Student: The target is a DUF1330 domain-containing protein from the Terrabacteria group: MTIYALNLFDIADRDEYLAYSKRSPAEVGKHGGRVVALGQFNDSITGDIEPRKVLILVEWDSREAFDSYRDDPELADLHAHRENGSSSYIWHLFDRLDDLRPLLKIQ

The starting nanobody, numbered sequentially along its chain, is: QLQLVESGGGLVQAGGSMRLSCAASRNLIGEPMGWHRQAPGKQRELVAKIDFFDTDYADSVKGRFTISRDNTKNTVYLQMNSLKVEDTAVYYCAAVDNATGEEYWGQGTQVTVSS

Structure prediction before any mutation:
């Protein structure tokens, strides 16, 4: 089942995040992912979490595809670049929906 | 399949400006895209490229050409300023599919710079 991976974070070390970003689009693509949105923080309207400056939304073919990217031992150095280059990292997974009916069930 | 369609080429006088567009048939966020050119009797050469983290330019066009991207239109642009006769060529848009590593090319658009 197709999922979205929400990435909200700050860039803590530019050189480390650049090292990650030089390789990660191709590796994400090889593992069945694709970036579907990219954003820079604008403003907080409401919410209980501290805002992060970067938004990246990734669509993955399946949970297994995401797990394969996250857990690939040949990508351990790449993931180290992500961790060293970022801070306050939120990485949440969501099932893709066609509409809100599954969440709004009414008898 | 991914389709790339170039537009914006034509005839321009030396010193003039021209903007090329490359419209993709799908979202290419995070996928490398670029412009190449081929003059008659010459090898095709990279002009400019843009990817997720950087841009790069051939030495012959630095400071005169600018590549940019509008992801809401799935479009990459090449702004060409201070055009020279030696910039005359067919300009091709290219992209790399991250999932497969395959390269995709547009049909090309002719740019002719007259003195």
């Amino acid at each position: 089942m197709t999922i979205y991976a929400l990435n909200l974070f700050d860039i803590a070390d530019r050189d480390e995040y650049l090292a990650y970003s030089k390789r990660s689009p191709a590796e994400v693509g090889k593992h069945g992912g694709r970036v579907v949105a990219l954003g820079q923080f604008n403003d907080s309207i409401t919410g209980d979490i501290e805002p992060r400056k970067v938004l990246i939304l990734v669509e993955w073919d399946s949970r297994e595809a995401f797990d394969s990217y996250r857990d690939d031992p040949e990508l351990a150095d790449l993931h180290a670049h992500r961790e060293n280059g970022s801070s306050s990292y939120i990485w949440h997974l969501f099932d893709r929906l066609d509409d809100l009916r599954p969440l709004l069930k009414i008898q | 399949q991914l389709q790339l369609v170039e537009s914006g080429g034509g005839l321009v006088q030396a010193g003039g400006s021209m903007r090329l567009s490359c419209a993709a048939s799908r979202n290419l966020i995070g996928e490398p895209m670029g412009w190449h050119r081929q003059a008659p009797g010459k090898q095709r050469e990279l002009v400019a490229k843009i990817d997720f983290f950087d841009t790069d330019y051939a030495d012959s066009v630095k400071g005169r050409f600018t590549i940019s991207r509008d992801n809401t239109k799935n479009t990459v642009y090449l702004q060409m300023n201070s055009l020279k006769v030696e910039d005359t060529a067919v300009y091709y848009c290219a992209a790399v599919d991250n999932a497969t590593g395959e390269e995709y090319w547009g049909q090309g658009t002719q740019v002719t710079v007259s003195s």

Tutor: All structures and effects of edits here are computed predictions, not measurements.

Student: The first step is I29V in CDR1, where Ile29 rests against the target's strand residues Val35 and Val36. What is the expected outcome?

Tutor: Binding is likely impaired, so Ile29 stays. Valine touches target Val35 and Leu38 but loses Val36, suggesting that the shorter side chain covers this hydrophobic patch less well.

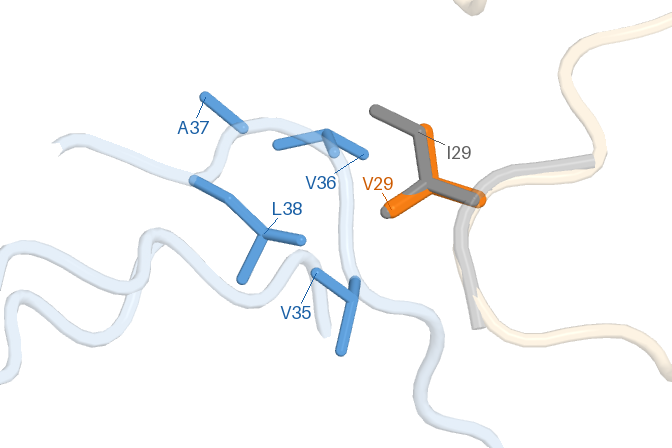
I29V beside target Val35, Val36 and Leu38, with the old side chain gray, the new one orange and target residues blue. Each close-up shows one of several predicted models, with close polar atoms joined by dashes; the text counts only contacts that most of the models share.

Student: Binder Leu28 has no steady target contact. Would L28I disrupt binding?

Tutor: No, predicted binding looks undisturbed. Isoleucine makes no lasting contact either, which probably explains it. The parent, our best design so far, stays.

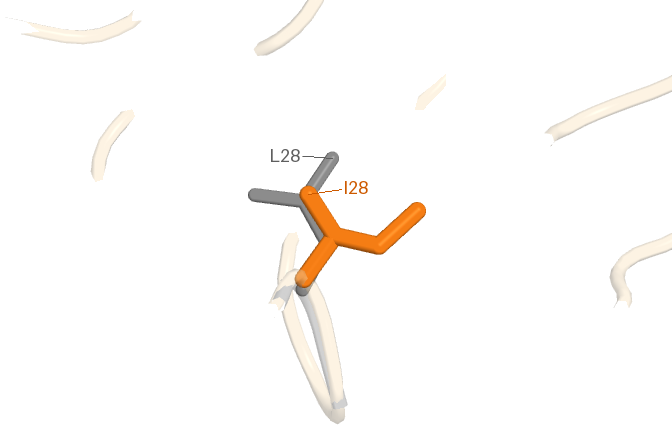
L28I, with no target residue close enough to draw.

Student: Do L28T and G101Q together improve complementarity? Neither Leu28 nor CDR3's Gly101 steadily touches the target.

Tutor: Yes, modelled binding improves, and both edits enter the parent. Thr28 stays out of contact, while Gln101 lies against target Lys30. That added reach may help, but this step cannot separate the two edits.

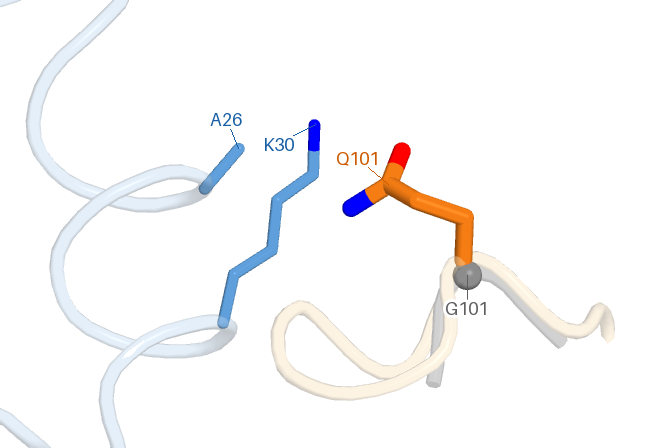
G101Q near target Ala26 and Lys30.

Student: Binder Gly30 just grazes target Pro25. Does G30L retain less affinity than the parent?

Tutor: Yes, it is predicted to retain less, so glycine stays. Leucine contacts target Pro25, Val35 and Leu38, but binder Phe52 loses Pro25 and Leu38, and binder Asn27 loses its hydrogen bond to Val35's backbone. Binder Arg26 also approaches the like-charged target Arg34. The added bulk seems to displace its neighbours.

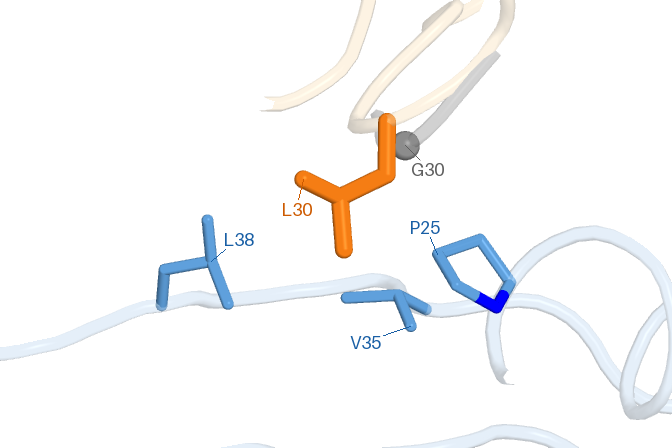
G30L among target Pro25, Val35 and Leu38.

Student: In CDR2, Phe52 sits against target Pro25 and Leu38. How should F52I fare?

Tutor: Binding is likely improved, and Ile52 is carried forward. It keeps only the Leu38 contact, so the contacts do not explain the gain.

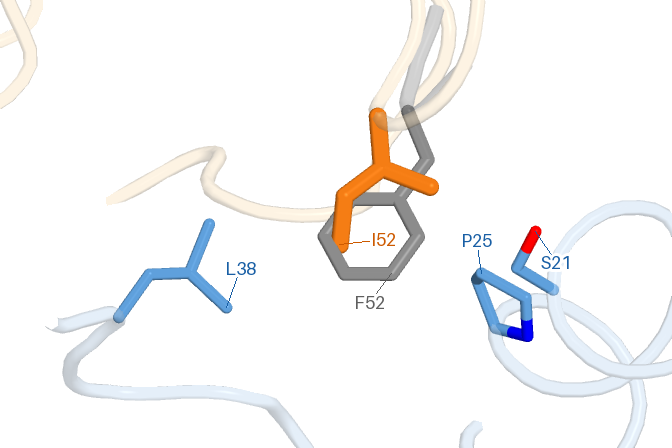
F52I near target Ser21, Pro25 and Leu38.

Student: Binder Asp54 has no consistent partner on the target. Would D54E disrupt binding?

Tutor: No, binding looks undisturbed in the model, and the parent stands. Glutamate keeps the charge and finds no partner despite its extra length.

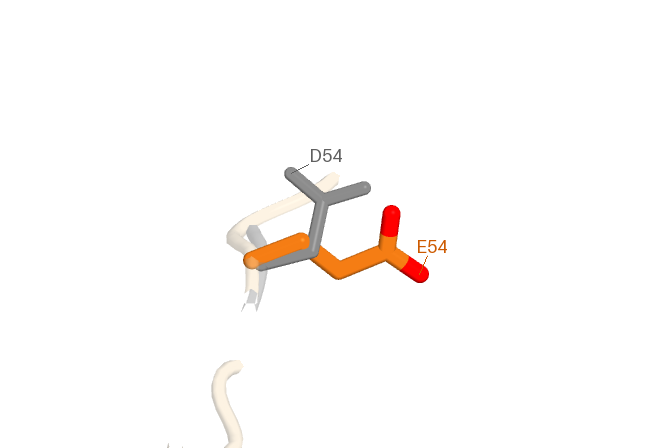
D54E, with no target residue near enough to show.

Student: CDR3's Ala99 brushes target Gly29 and Lys30. Does A99S improve the fit?

Tutor: No, expected binding is about unchanged, so alanine remains. Serine makes the same glancing contacts, and its hydroxyl apparently adds little.

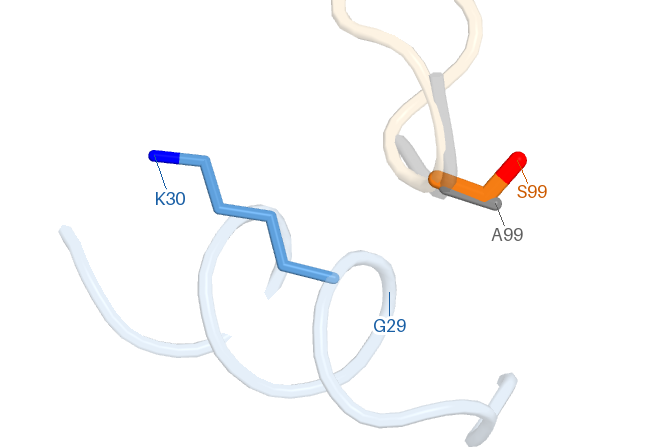
A99S beside target Gly29 and Lys30.

Student: Next to that alanine, binder Asn98 lies on the target's helix at Pro25 and Ala26. Does N98L with A99L retain less affinity?

Tutor: Yes, far less is predicted, and both edits are dropped. The binder cannot be placed reliably, so there are no new contacts to interpret. Losing a polar amide, crowding the helix, or both could be responsible.

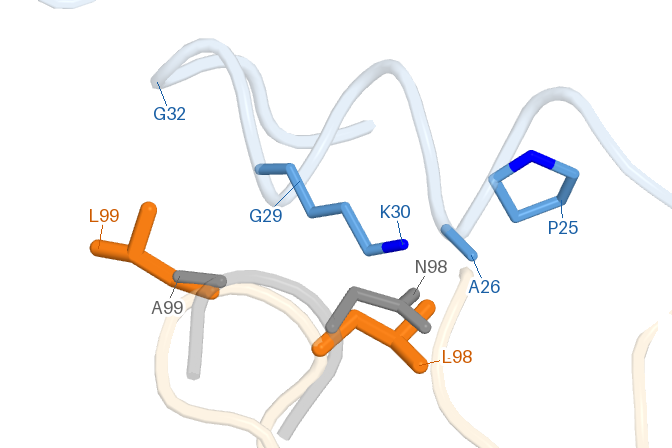
N98L and A99L with target Pro25, Ala26, Gly29 and Lys30.

Student: Binder Asn27 hydrogen-bonds to the backbone of target Val35. What is expected of N27Y?

Tutor: Binding is likely impaired, so Asn27 stays. Tyrosine trades the hydrogen bond for contact with target Val36. Its large, rigid ring may sit awkwardly along this strand.

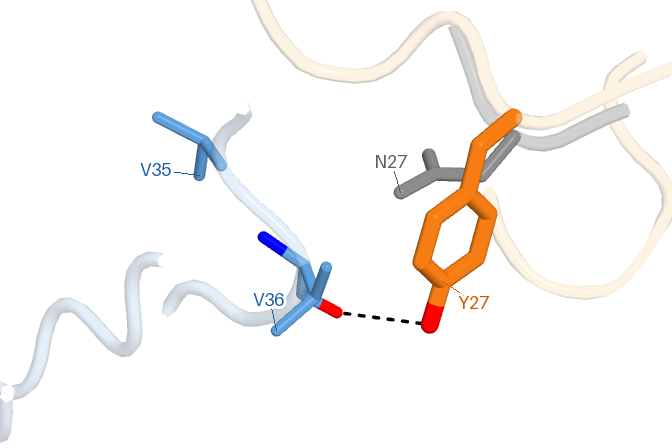
N27Y beside target Val35 and Val36.

Student: Binder Ile29 now touches target Val35, Val36 and Leu38. Would I29L disrupt binding?

Tutor: Yes, predicted binding weakens, and isoleucine is kept. Leucine retains those partners and adds target Ala37, so lost contacts are not the explanation. Since valine also fares worse, isoleucine's particular length and branching probably matter.

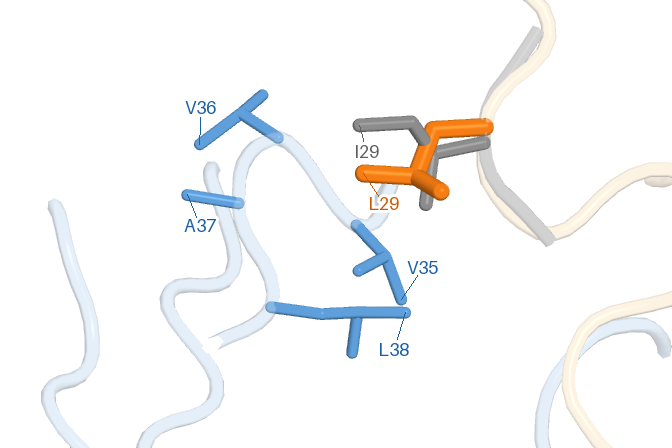
I29L against target Val35, Val36, Ala37 and Leu38.

Student: CDR2's Phe53 covers the target's helical Leu18, Ser21 and Lys22. Does F53V improve complementarity?

Tutor: Yes, computed binding improves, giving a new parent. Valine keeps the same partners, while binder Ile52 gains target Pro25 and binder Asp54 forms a salt bridge with target Lys22. A smaller side chain may let the loop settle closer to the helix.

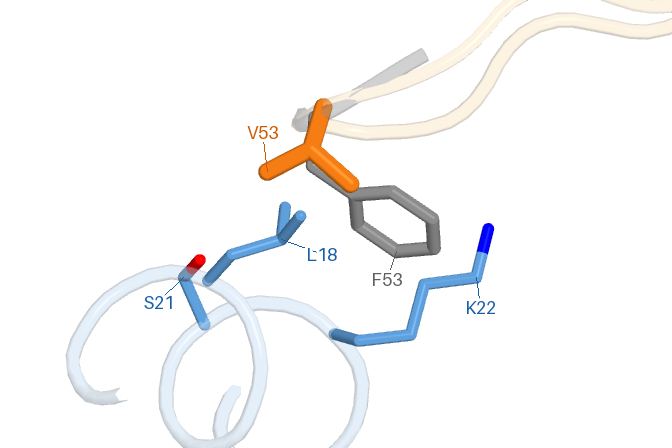
F53V beside target Leu18, Ser21 and Lys22.

Student: Binder Ile52 contacts target Pro25 and Leu38, and binder Gln101 contacts target Lys30. Does reverting both, with I52F and Q101G, leave less affinity?

Tutor: No, predicted affinity is about the same, and the parent stays. Phe52 adds target Ser21, while Gly101 loses Lys30. These changes might offset each other, or both might matter little with Val53 in the binder.

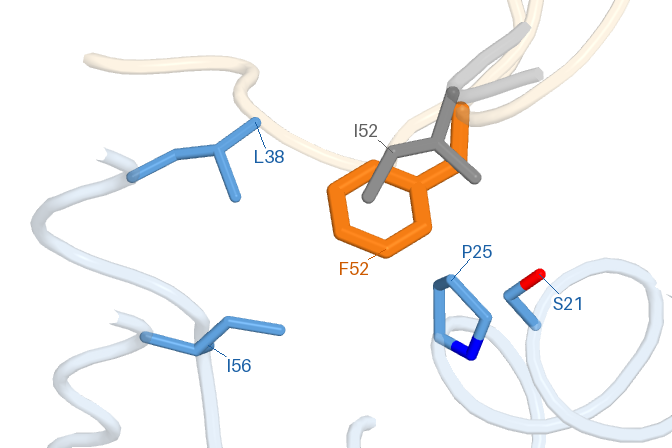
I52F among target Ser21, Pro25, Leu38 and Ile56.

Student: What is the outlook for N27L, replacing the asparagine bonded to target Val35's backbone?

Tutor: Binding is likely comparable, and the edit is not adopted. Like tyrosine, leucine gives up the bond and touches target Val36. The bond therefore seems replaceable, perhaps when the substitute fits more easily than an aromatic ring.

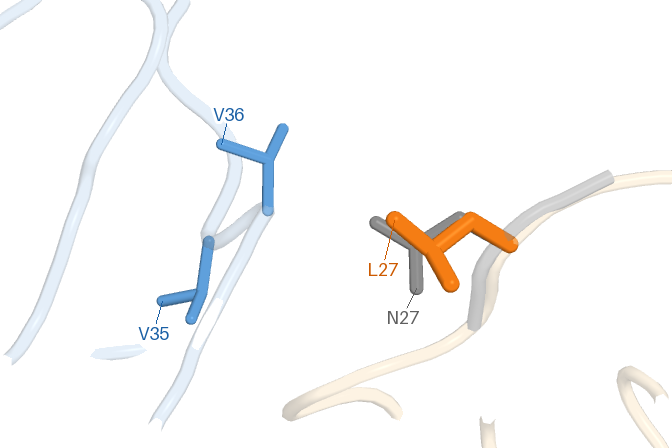
N27L beside target Val35 and Val36.

Student: Binder Asp51 forms a salt bridge with target Lys22, and binder Ala99 skims target Gly29 and Lys30. Would D51L with A99L disrupt binding?

Tutor: Yes, severely in the prediction, so neither is kept. Leu51 has no steady contact, and binder Asp54 also loses its bridge to Lys22. Leu99 presses on target Gly29, binder Asn98 shifts from target Pro25 to Gly29, and binder Gln101 loses Lys30. Lost charge pairing and a displaced CDR3 are both plausible causes.

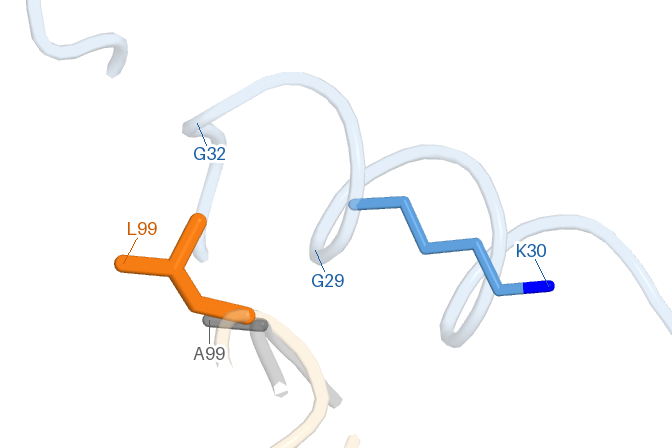
A99L near target Gly29, Lys30 and Gly32.

Student: Does A99S improve the fit in the present parent, where alanine still grazes target Gly29 and Lys30?

Tutor: No, modelled binding is again essentially unchanged, and Ala99 stays. Serine touches both just as lightly, suggesting that either small residue fits.

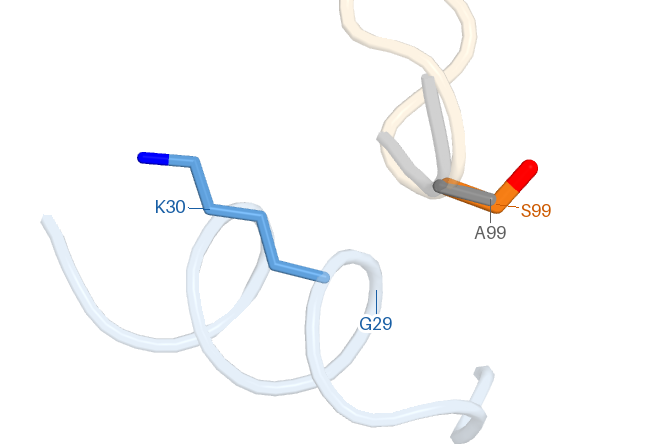
A99S next to target Gly29 and Lys30.

Student: The next step pairs I29F, at the contact with target Val35, Val36 and Leu38, with A99W, beside target Gly29 and Lys30. Does it retain less affinity?

Tutor: Yes, far less is expected, and the pair is discarded. No dependable binding arrangement emerges. Either large ring could overfill its site, but neither can be singled out.

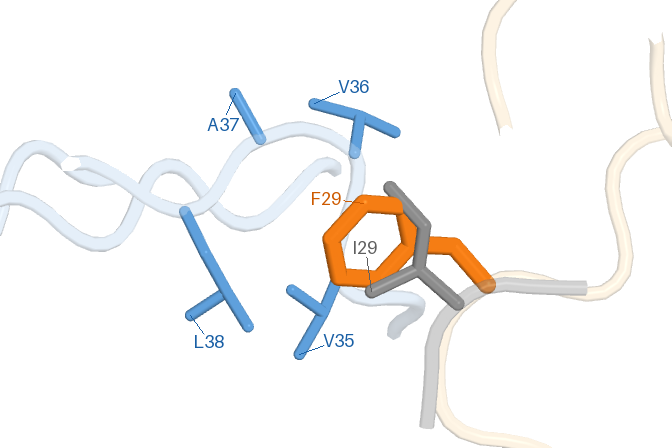
I29F with target Val35, Val36, Ala37 and Leu38.

Student: Binder Gln101 rests on target Lys30. How should Q101F compare with the parent?

Tutor: Binding is likely impaired, so glutamine remains. Phenylalanine keeps Lys30 and adds target Ala26, so the contacts alone do not explain the loss. A rigid, nonpolar ring may suit this spot near a charged residue poorly.

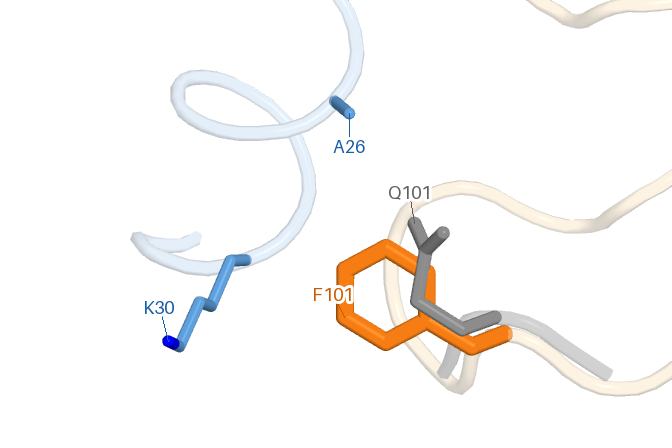
Q101F beside target Ala26 and Lys30.

Student: Would I52F with V96F disrupt binding? Binder Ile52 meets target Pro25 and Leu38, while CDR3's Val96 has no stable contact.

Tutor: No, predicted binding looks undisturbed, and the parent stands. Phe52 adds target Ser21, Phe96 finds no partner, and binder Ile29 loses target Leu38. The gain and loss may roughly balance.

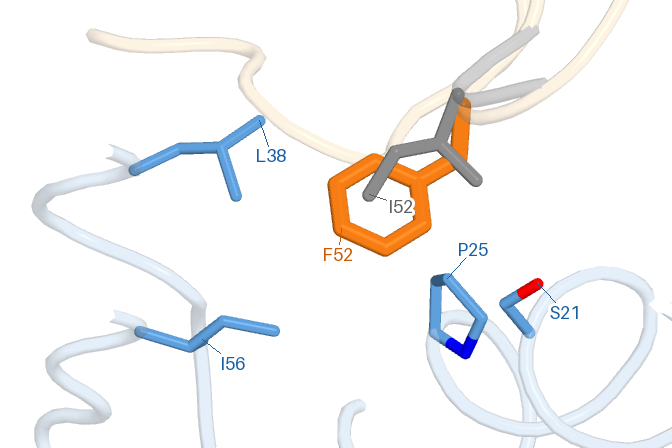
I52F near target Ser21, Pro25, Leu38 and Ile56.

Student: Which design comes out best overall?

Tutor: The one carrying L28T, F52I, F53V and G101Q. It is predicted to bind far better than the start, with a confidently modelled interface: QLQLVESGGGLVQAGGSMRLSCAASRNTIGEPMGWHRQAPGKQRELVAKIDIVDTDYADSVKGRFTISRDNTKNTVYLQMNSLKVEDTAVYYCAAVDNATQEEYWGQGTQVTVSS

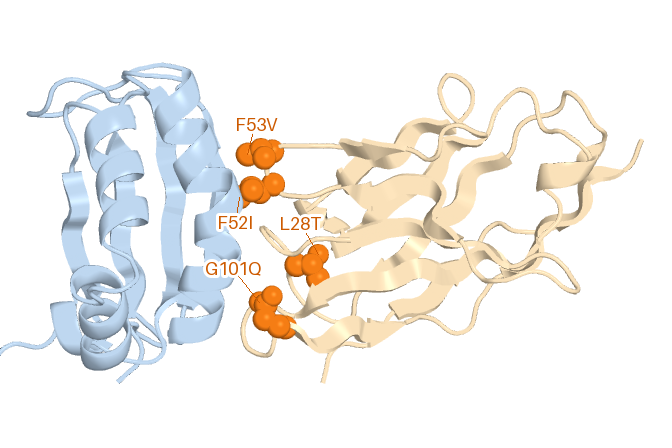
The final complex, with the target pale blue, the binder pale orange and side chains that differ from the start as orange spheres.

Student: What does this target want from a binder?

Tutor: The predictions favor moderately sized, branched hydrophobic side chains supported by polar contacts. In CDR1, Ile29 suits target Val35, Val36 and Leu38 better than valine or leucine does. Binder Asn27 bonds to that strand's backbone, though leucine is tolerated in its place.

In CDR2, they favor Val53 against target Leu18, Ser21 and Lys22, with the binder's acidic Asp51 and Asp54 both pairing with that lysine. Binder Ile52 covers target Pro25 and Leu38, although variants with phenylalanine there look comparable once Val53 is present.

In CDR3, Asn98 lies against target Pro25 and Ala26, hydrogen-bonds to Pro25's backbone, and bonds backbone to backbone with target Lys30. Binder Gln101 also rests on Lys30, and a small alanine or serine suits position 99.

The predictions disfavor leucine at binder position 30, tyrosine at 27 and phenylalanine at 101. The largest predicted losses all include a bulky residue at 99, though always alongside an edit to Ile29, Asp51 or Asn98. Overall, they favor side chains that leave room for their neighbours' contacts over those that simply touch more of the target.